# Substitutions in a minibinder against an Mth938-like domain-containing protein

## The starting design

The target is an Mth938-like domain-containing protein, and the starting design is a 73-residue minibinder.

Target sequence: MRQPPSIDAWGGGGFRVAGVWRPGSLLILDDQPRDWAVSALSDLTPEAFAEVFAAGGAVEFVLLGTGLNNALPPRPVRDALKAAGVGLEFMSTEAAARTYNVLASEGRRLAAALIAV

Starting binder sequence: MTLKEKYLEKLDALYAFAEGEAKKGGFKSEEAFEKYASRFREFRQAIIDEPSDDEEEGFTFYYRELMNIFLNQ

Computed backbone of the complex, before any changes:
């Protein structure tokens, strides 16, 4: 039985995931929380999604937390995900964390990419 | 009319409406209006700075997000 981790808290520059504090931005891919070396939306590039692209067709879409405020991801990022056939949904990091918990519990195969706030 | 000009006009119209509402007490506080105005200035500049006129997805986001900020304040 698949058991994706839950995001229990956010803020203070990190996240609590399955009860464990993780400083910095968060990538959840293949149900595994991973450090994500992205600190600001304005610095986001397609390289930040290399592991998502490497997963092939396993990732239906990326749920991107853009930081404190909802904000438009850079065009190269939007284009790269589209070209790879990977969906993109973006919103503030808080909204993305809450949405991830719902969608993961429903069995959706998504990656969460959350910029720390 | 270029796509940029179209969306700058739409943003300016939203801001003018919100300004009128602020004068009538339609914002929770002066701080709420200032946060809205700050996002307006940010989005307006982002449209101006965009080098192309075919970024309709982005321009639409700025317009809709500014409207959402007003409605949810």
């Amino acid at each position: 039985m698949r058991q994706p981790p839950s995001i229990d808290a956010w803020g203070g520059g990190g996240f609590r995931v399955a009860g464990v504090w993780r400083p910095g931005s968060l990538l959840i891919l293949d149900d595994q929380p991973r450090d994500w070396a992205v600190s600001a939306l304005s610095d986001l590039t397609p390289e930040a999604f290399a592991e998502v692209f490497a997963a092939g067709g396993a990732v239906e879409f990326v749920l991107l937390g853009t930081g404190l405020n909802n904000a438009l991801p850079p065009r190269p990022v939007r284009d790269a995900l589209k070209a790879a056939g990977v969906g993109l949904e973006f919103m503030s990091t808080e909204a993305a964390a809450r949405t991830y918990n719902v969608l993961a519990s429903e069995g959706r195969r998504l990656a969460a990419a959350l910029i720390a706030v | 009319m270029t796509l940029k000009e179209k969306y700058l006009e739409k943003l300016d119209a939203l801001y003018a409406f919100a300004e009128g509402e602020a004068k009538k007490g339609g914002f929770k506080s002066e701080e709420a209006f200032e946060k809205y105005a700050s996002r307006f200035r940010e989005f307006r500049q982002a449209i101006i700075d965009e080098p192309s006129d075919d970024e309709e997805e982005g321009f639409t986001f700025y317009y809709r997000e500014l409207m959402n900020i007003f409605l949810n304040q």

All structures here are models, so every effect on binding is a prediction, not a measurement.

The binder's Phe61, on helix 3, rests against target Asn70, Ala71, Leu72 and Phe90, with Tyr62 also touching Leu72. Binder Glu65 hydrogen-bonds to target Asn70, while Arg39, on helix 2, lies against target Asn69 and bonds to the Asn70 backbone. Binder Ser52 and Asp54 engage target Arg75, and Glu55 and Glu57 form salt bridges with target Arg78.

Substitutions are always in the binder. Each variant is built on, and compared with, the best design so far, called the parent sequence.

## Arg39Asp and Glu65Leu

Under Arg39Asp and Glu65Leu, predicted binding is severely impaired. Both original residues hydrogen-bond to target Asn70, and the variant has no reliable placement. Aspartate cannot donate arginine's bond and leucine has no polar group, so either could be responsible.

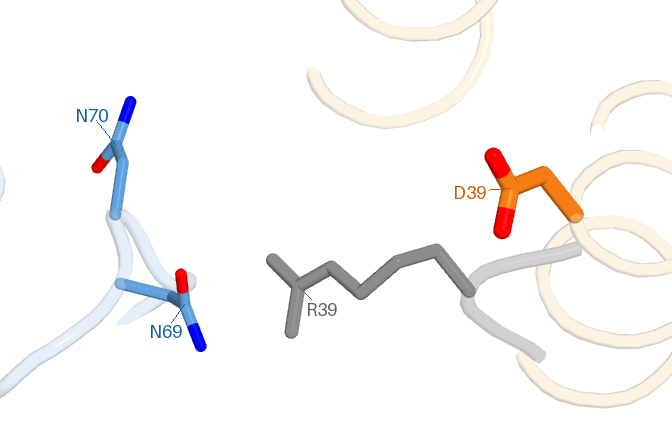
Arg39Asp beside target Asn69 and Asn70, with the old side chain gray, the new one orange and target residues blue. Each close-up shows one of several predicted models, with close polar atoms joined by dashes; the discussion ignores those that don't recur across predictions.

## Glu55Asp and Tyr62Asn

Relative to the parent sequence, Glu55Asp with Tyr62Asn greatly weakens the modeled association. The docking becomes uncertain. The pair shortens the acid that meets target Arg78 and removes the ring touching target Leu72, and this variant cannot separate the two effects.

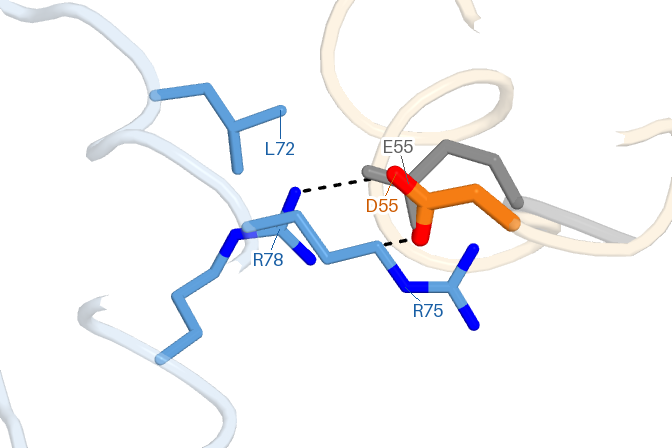
Glu55Asp with target Leu72, Arg75 and Arg78.

## Phe61Tyr and Glu65Ala

According to the prediction, the Phe61Tyr and Glu65Ala variant binds far worse than the parent sequence. No dependable arrangement emerges. Tyrosine brings a hydroxyl to the ring lying against target Leu72 and Phe90, while alanine cannot keep the side-chain hydrogen bond to target Asn70. Both are plausible costs.

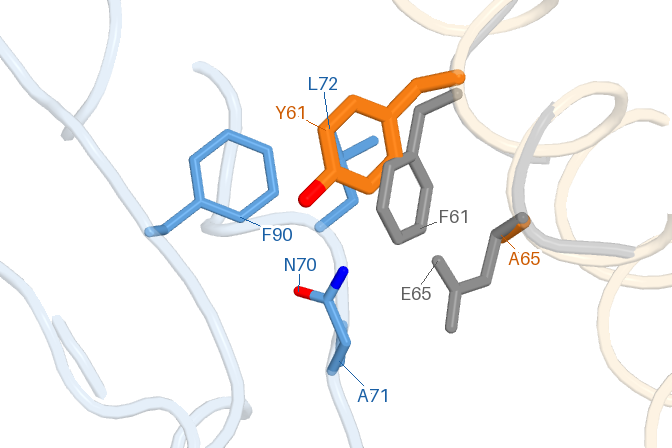
Phe61Tyr and Glu65Ala, laid onto the earlier design's pose, with target Asn70, Ala71, Leu72 and Phe90.

## Asp54Arg and Phe61Pro

Asp54Arg with Phe61Pro may render the binder much less potent, as modeled. Its position on the target is unresolved. Arginine puts a positive charge where an acid paired with target Arg75, and proline both removes the aromatic ring and probably distorts helix 3.

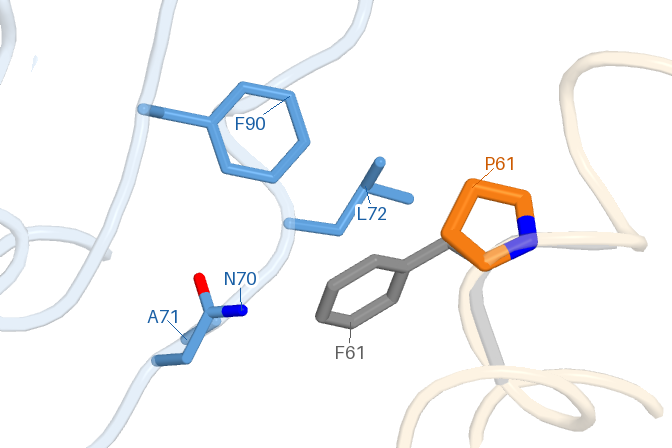
Phe61Pro, laid onto the earlier design's pose, with target Asn70, Ala71, Leu72 and Phe90.

## Ser52Thr and Glu55Met

Computed binding under Ser52Thr and Glu55Met is heavily impaired. The model finds no convincing fit. Threonine keeps a hydroxyl but may crowd the loop at target Arg75, and uncharged methionine cannot form the salt bridge to target Arg78.

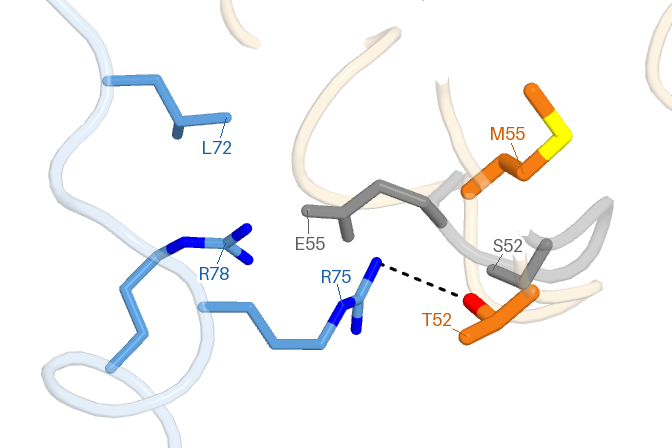
Ser52Thr and Glu55Met with target Leu72, Arg75 and Arg78.

## Ser52Ile

Ser52Ile weakens the predicted association relative to the parent sequence. Isoleucine still touches target Arg75, but serine's hydrogen bond is gone. Nonpolar contact appears to be an incomplete replacement for a small hydroxyl here. The starting design remains the parent sequence.

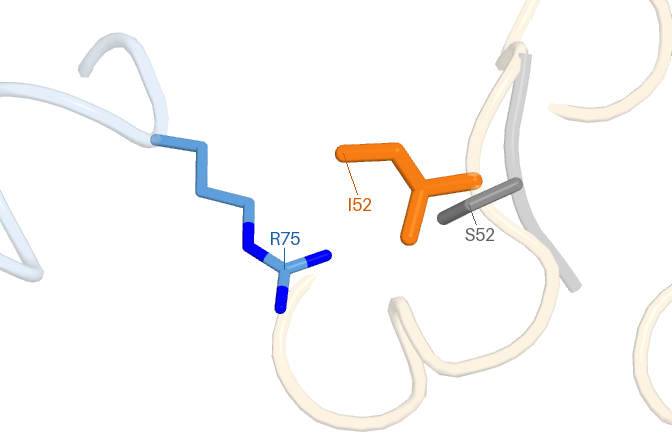
Ser52Ile beside target Arg75.

## Phe33Tyr and Glu55Asp

The Phe33Tyr and Glu55Asp variant is predicted to bind better than the parent sequence. Asp55 keeps the salt bridge to target Arg78 and adds contact with target Arg75, so the shorter acid may fit this arginine pair more closely. Binder position 33, on helix 2, makes no steady target contact with either ring, though an indirect contribution is possible.

Both substitutions are carried forward. Since Asp55 is accommodated here, Tyr62Asn becomes the likelier cause of the earlier loss in which it was paired with Glu55Asp.

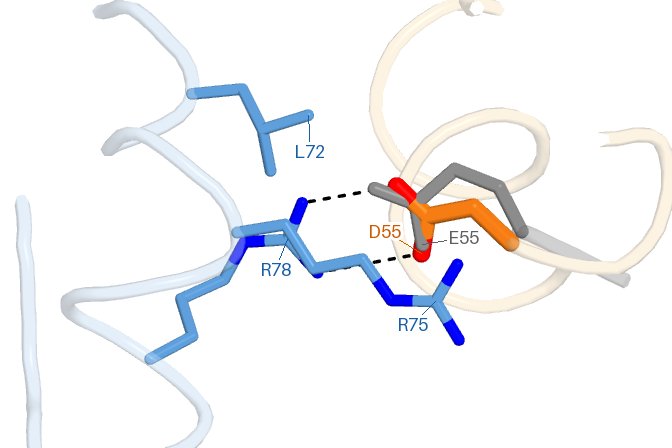
Glu55Asp with target Leu72, Arg75 and Arg78.

## Asp55Glu and Phe61Tyr

In the model, Asp55Glu with Phe61Tyr may leave the binder far less potent than the parent sequence. The complex is poorly defined. Glu55 already reaches target Arg78 in the starting design, so suspicion falls on Tyr61, whose hydroxyl may be hard to accommodate near target Leu72 and Phe90. It is not tested alone, however.

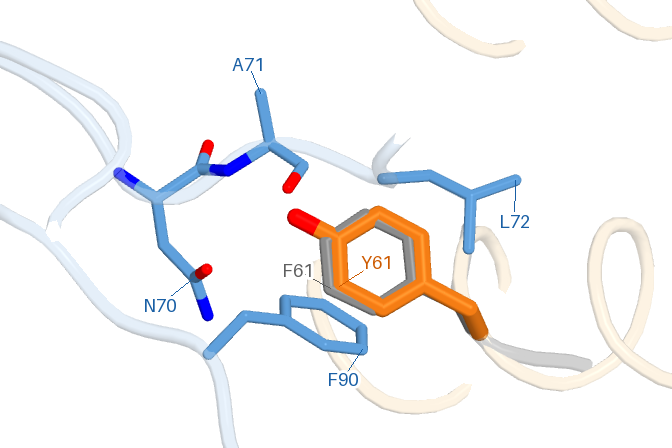
Phe61Tyr with target Asn70, Ala71, Leu72 and Phe90.

## Glu57Lys

Under Glu57Lys, predicted binding is sharply impaired. Glu57, on helix 3, forms a salt bridge with target Arg78, whereas the lysine variant cannot be placed with confidence. Replacing attraction with repulsion between like charges is the probable explanation.

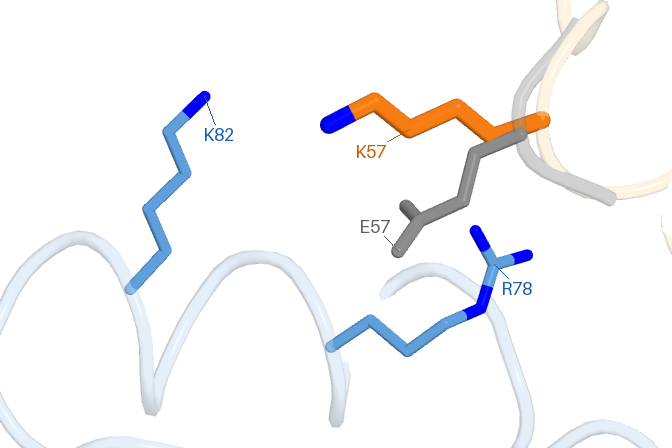
Glu57Lys near target Arg78 and Lys82.

## Glu65Ile

Relative to the parent sequence, Glu65Ile greatly weakens the computed association. No trustworthy binding mode remains. Glutamate both touches and hydrogen-bonds to target Asn70, and isoleucine offers that amide no polar partner. This single substitution suggests that the loss of Glu65 could account for the earlier leucine and alanine results too.

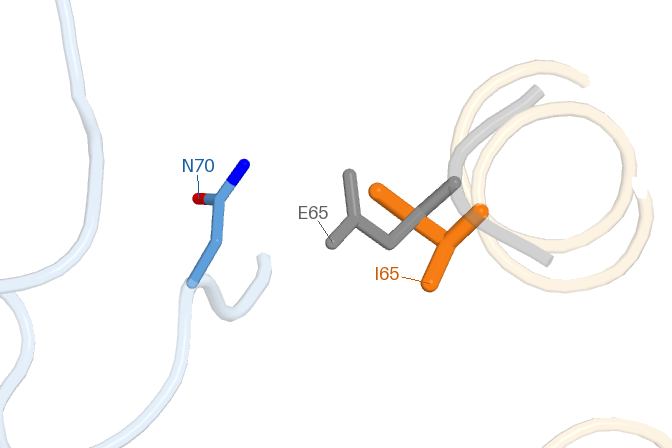
Glu65Ile beside target Asn70.

## Ser52Ala and Glu65Gln

According to the prediction, the Ser52Ala and Glu65Gln variant binds much worse than the parent sequence. Ala52 only grazes target Arg75 and Gln65 only grazes target Asn70, with both hydrogen bonds gone. Binder Arg39 also loses its hold on target Asn69 and the Asn70 backbone. Even a similarly sized amide does not stand in for glutamate here, although Ala52 may share the blame.

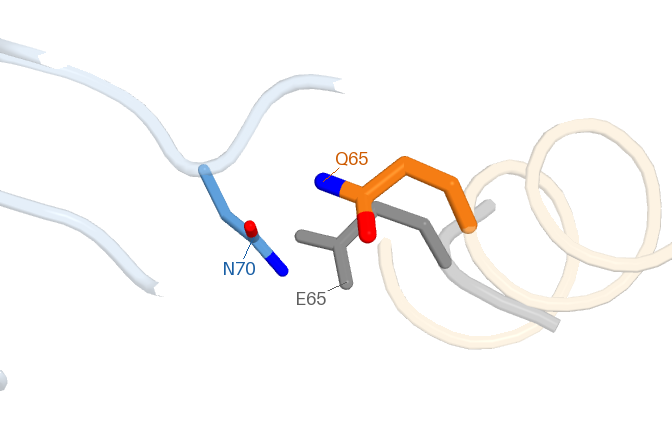
Glu65Gln beside target Asn70.

## Phe59Arg and Thr60Arg

Phe59Arg with Thr60Arg may make the binder less potent, by the model's estimate. Neither helix 3 position touches the target steadily before or after, so the contacts do not explain the decline. Disturbed internal packing or extra positive charge near the target's arginines could contribute.

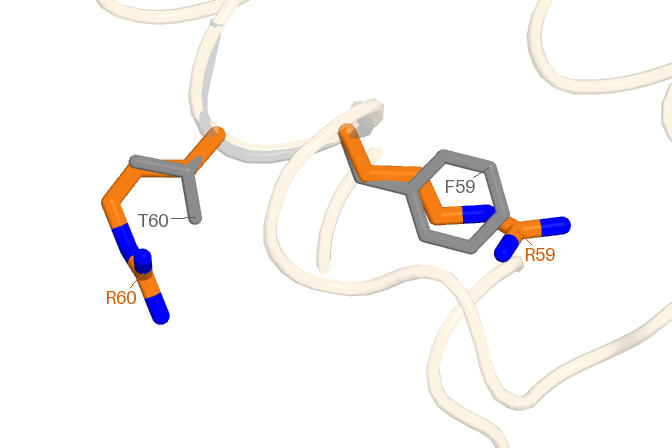
Phe59Arg and Thr60Arg, with no target residue close enough to be drawn.

## Ala46Gly

Modeled binding under Ala46Gly is improved. This helix 2 position has no steady target contact as either alanine or glycine, leaving the gain unexplained by contacts. Removing the methyl group might let the binder settle slightly differently. Gly46 joins the parent sequence.

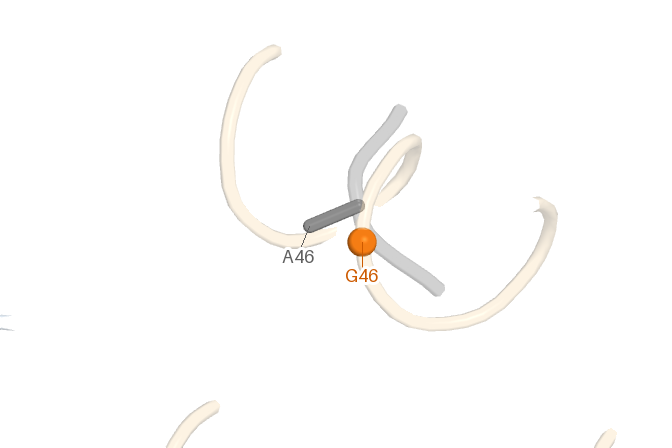
Ala46Gly, with no target residue near enough to be shown.

## Glu57Phe and Phe61Trp

Relative to the parent sequence, Glu57Phe with Phe61Trp strengthens the predicted association. Position 57 gives up its salt bridge to target Arg78, and its new ring lies against target Leu72, Arg78 and Phe90. Trp61 meets the same target residues as Phe61 did: Asn70, Ala71, Leu72 and Phe90.

Together the rings probably cover the hydrophobic patch more fully, while binder Asp55 still supplies an acid for Arg78. Their separate shares of the gain are unknown, and both are carried forward.

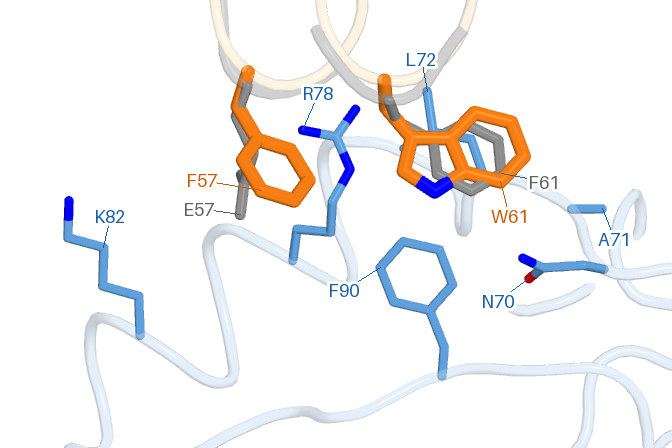
Phe61Trp and Glu57Phe with target Asn70, Ala71, Leu72, Arg78, Lys82 and Phe90.

## Asp55Gly and Glu65Met

The Asp55Gly and Glu65Met variant is expected to bind far worse than the parent sequence. Its docking is unreliable. Glycine removes the side chain serving target Arg75 and Arg78, and methionine is a poor hydrogen-bond partner for target Asn70. The new aromatic pair apparently cannot compensate for these combined losses.

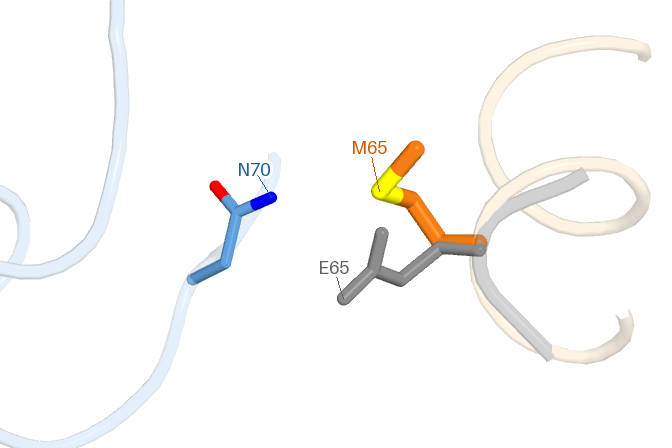
Glu65Met, laid onto the earlier design's pose, beside target Asn70.

## Phe40Leu and Phe57Glu

Phe40Leu with Phe57Glu may lower the binder's predicted potency relative to the parent sequence. The restored glutamate forms salt bridges with target Arg78 and Lys82 but gives up contact with target Leu72 and Phe90. Binder Glu65 also loses target Asn70. This fits a preference for a ring at 57, though Leu40, which like Phe40 has no steady target contact, could act through the fold.

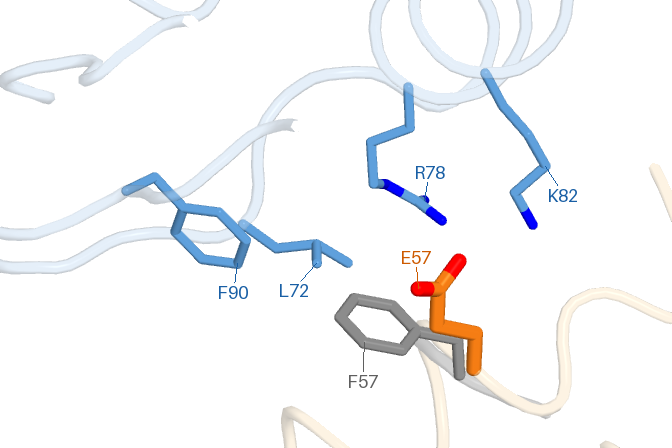
Phe57Glu with target Leu72, Arg78, Lys82 and Phe90.

## Glu50Asp and Gly58Glu

Under Glu50Asp and Gly58Glu, computed binding is badly impaired. The variant has no well-supported placement. In the parent sequence, the loop's Glu50 forms a salt bridge with target Arg75, and Gly58 on helix 3 just brushes target Leu72 and Arg78. Aspartate may fall short of its partner, or glutamate may crowd a spot where the helix approaches closely.

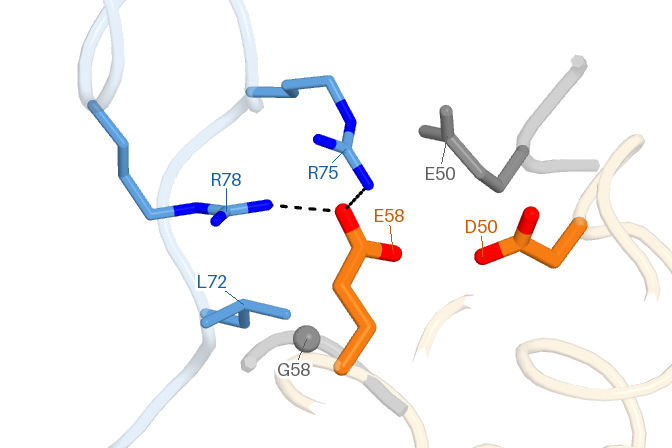
Gly58Glu and Glu50Asp with target Leu72, Arg75 and Arg78.

## Phe57Ala

Phe57Ala greatly weakens the modeled association relative to the parent sequence. The contacts with target Leu72, Arg78 and Phe90 disappear, and alanine makes no lasting ones of its own. This isolates the value of the ring over a methyl group, which offers neither phenylalanine's surface nor glutamate's charge.

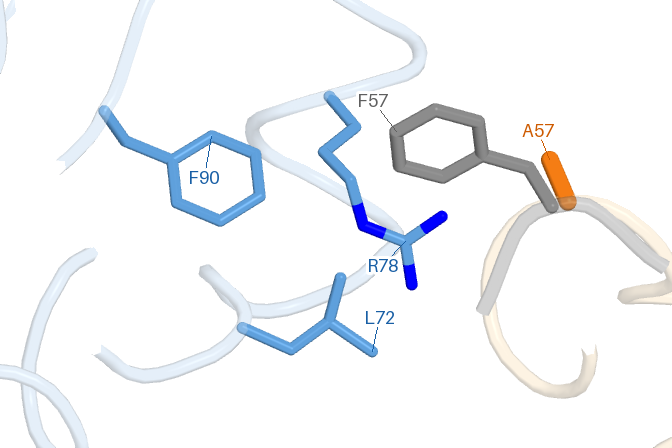
Phe57Ala with target Leu72, Arg78 and Phe90.

## Arg39Met and Glu50Arg

According to the prediction, the Arg39Met and Glu50Arg variant binds far worse than the parent sequence. The binder adopts a different pose. Position 39 trades its hydrogen bonds to target Asn69 and Asn70 for contact with target Val102. Position 50 leaves target Arg75, forming a salt bridge with target Glu89, touching target Phe90 and bonding to its backbone. These new contacts apparently fail to replace the original arrangement.

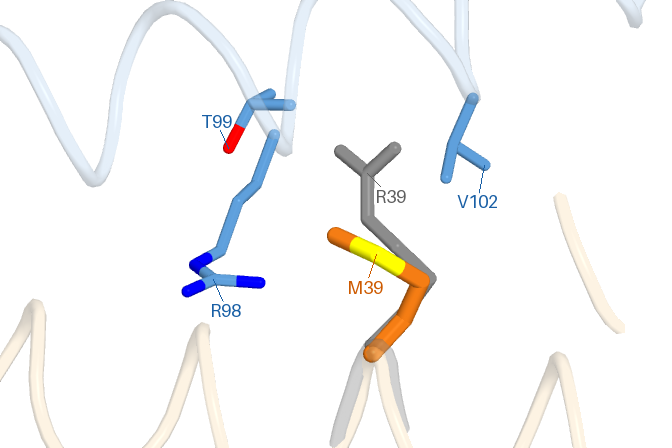
Arg39Met, with the old binder laid onto the new pose, near target Arg98, Thr99 and Val102.

## The final design

The best design carries Phe33Tyr, Ala46Gly, Glu55Asp, Glu57Phe and Phe61Trp. It is predicted to bind far better than the starting design, and its interface is modeled with confidence.

Final binder sequence: MTLKEKYLEKLDALYAFAEGEAKKGGFKSEEAYEKYASRFREFRQGIIDEPSDDDEFGFTWYYRELMNIFLNQ

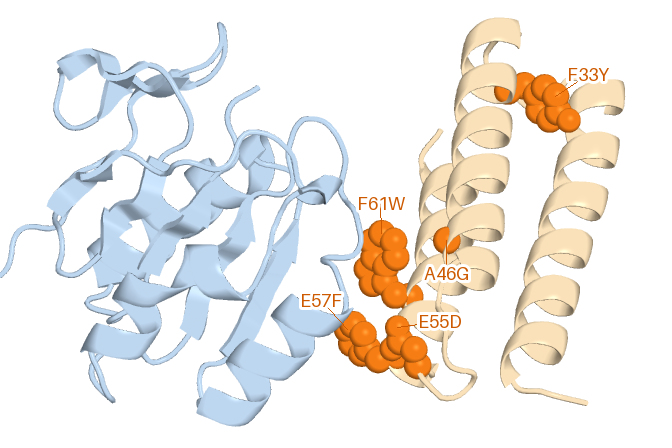
The whole final complex, with the target pale blue, the binder pale orange and side chains that differ from the start as orange spheres.

## What this target wants from a binder

The predictions favor aromatic cover over target Leu72 and Phe90, supplied by binder Phe57 and Trp61, with Tyr62 adding contact at Leu72. At the target's Asn69 and Asn70 loop, they favor the long, charged hydrogen-bonding side chains of binder Arg39 and Glu65. Around target Arg75 and Arg78, they favor an acidic binder loop, with Glu50, Asp54 and Asp55 forming salt bridges and Ser52 offering a small hydroxyl. Binder Tyr33 and Gly46 belong to the favored design without steady target contact.

Single substitutions argue against lysine or alanine at binder position 57 and isoleucine at 52 or 65, and every variant replacing Glu65 is predicted to bind much worse. Paired substitutions add less certain cautions against tyrosine or proline at 61, losing the ring at 62, replacing Arg39, enlarging Gly58, and removing or reversing the loop's negative charges.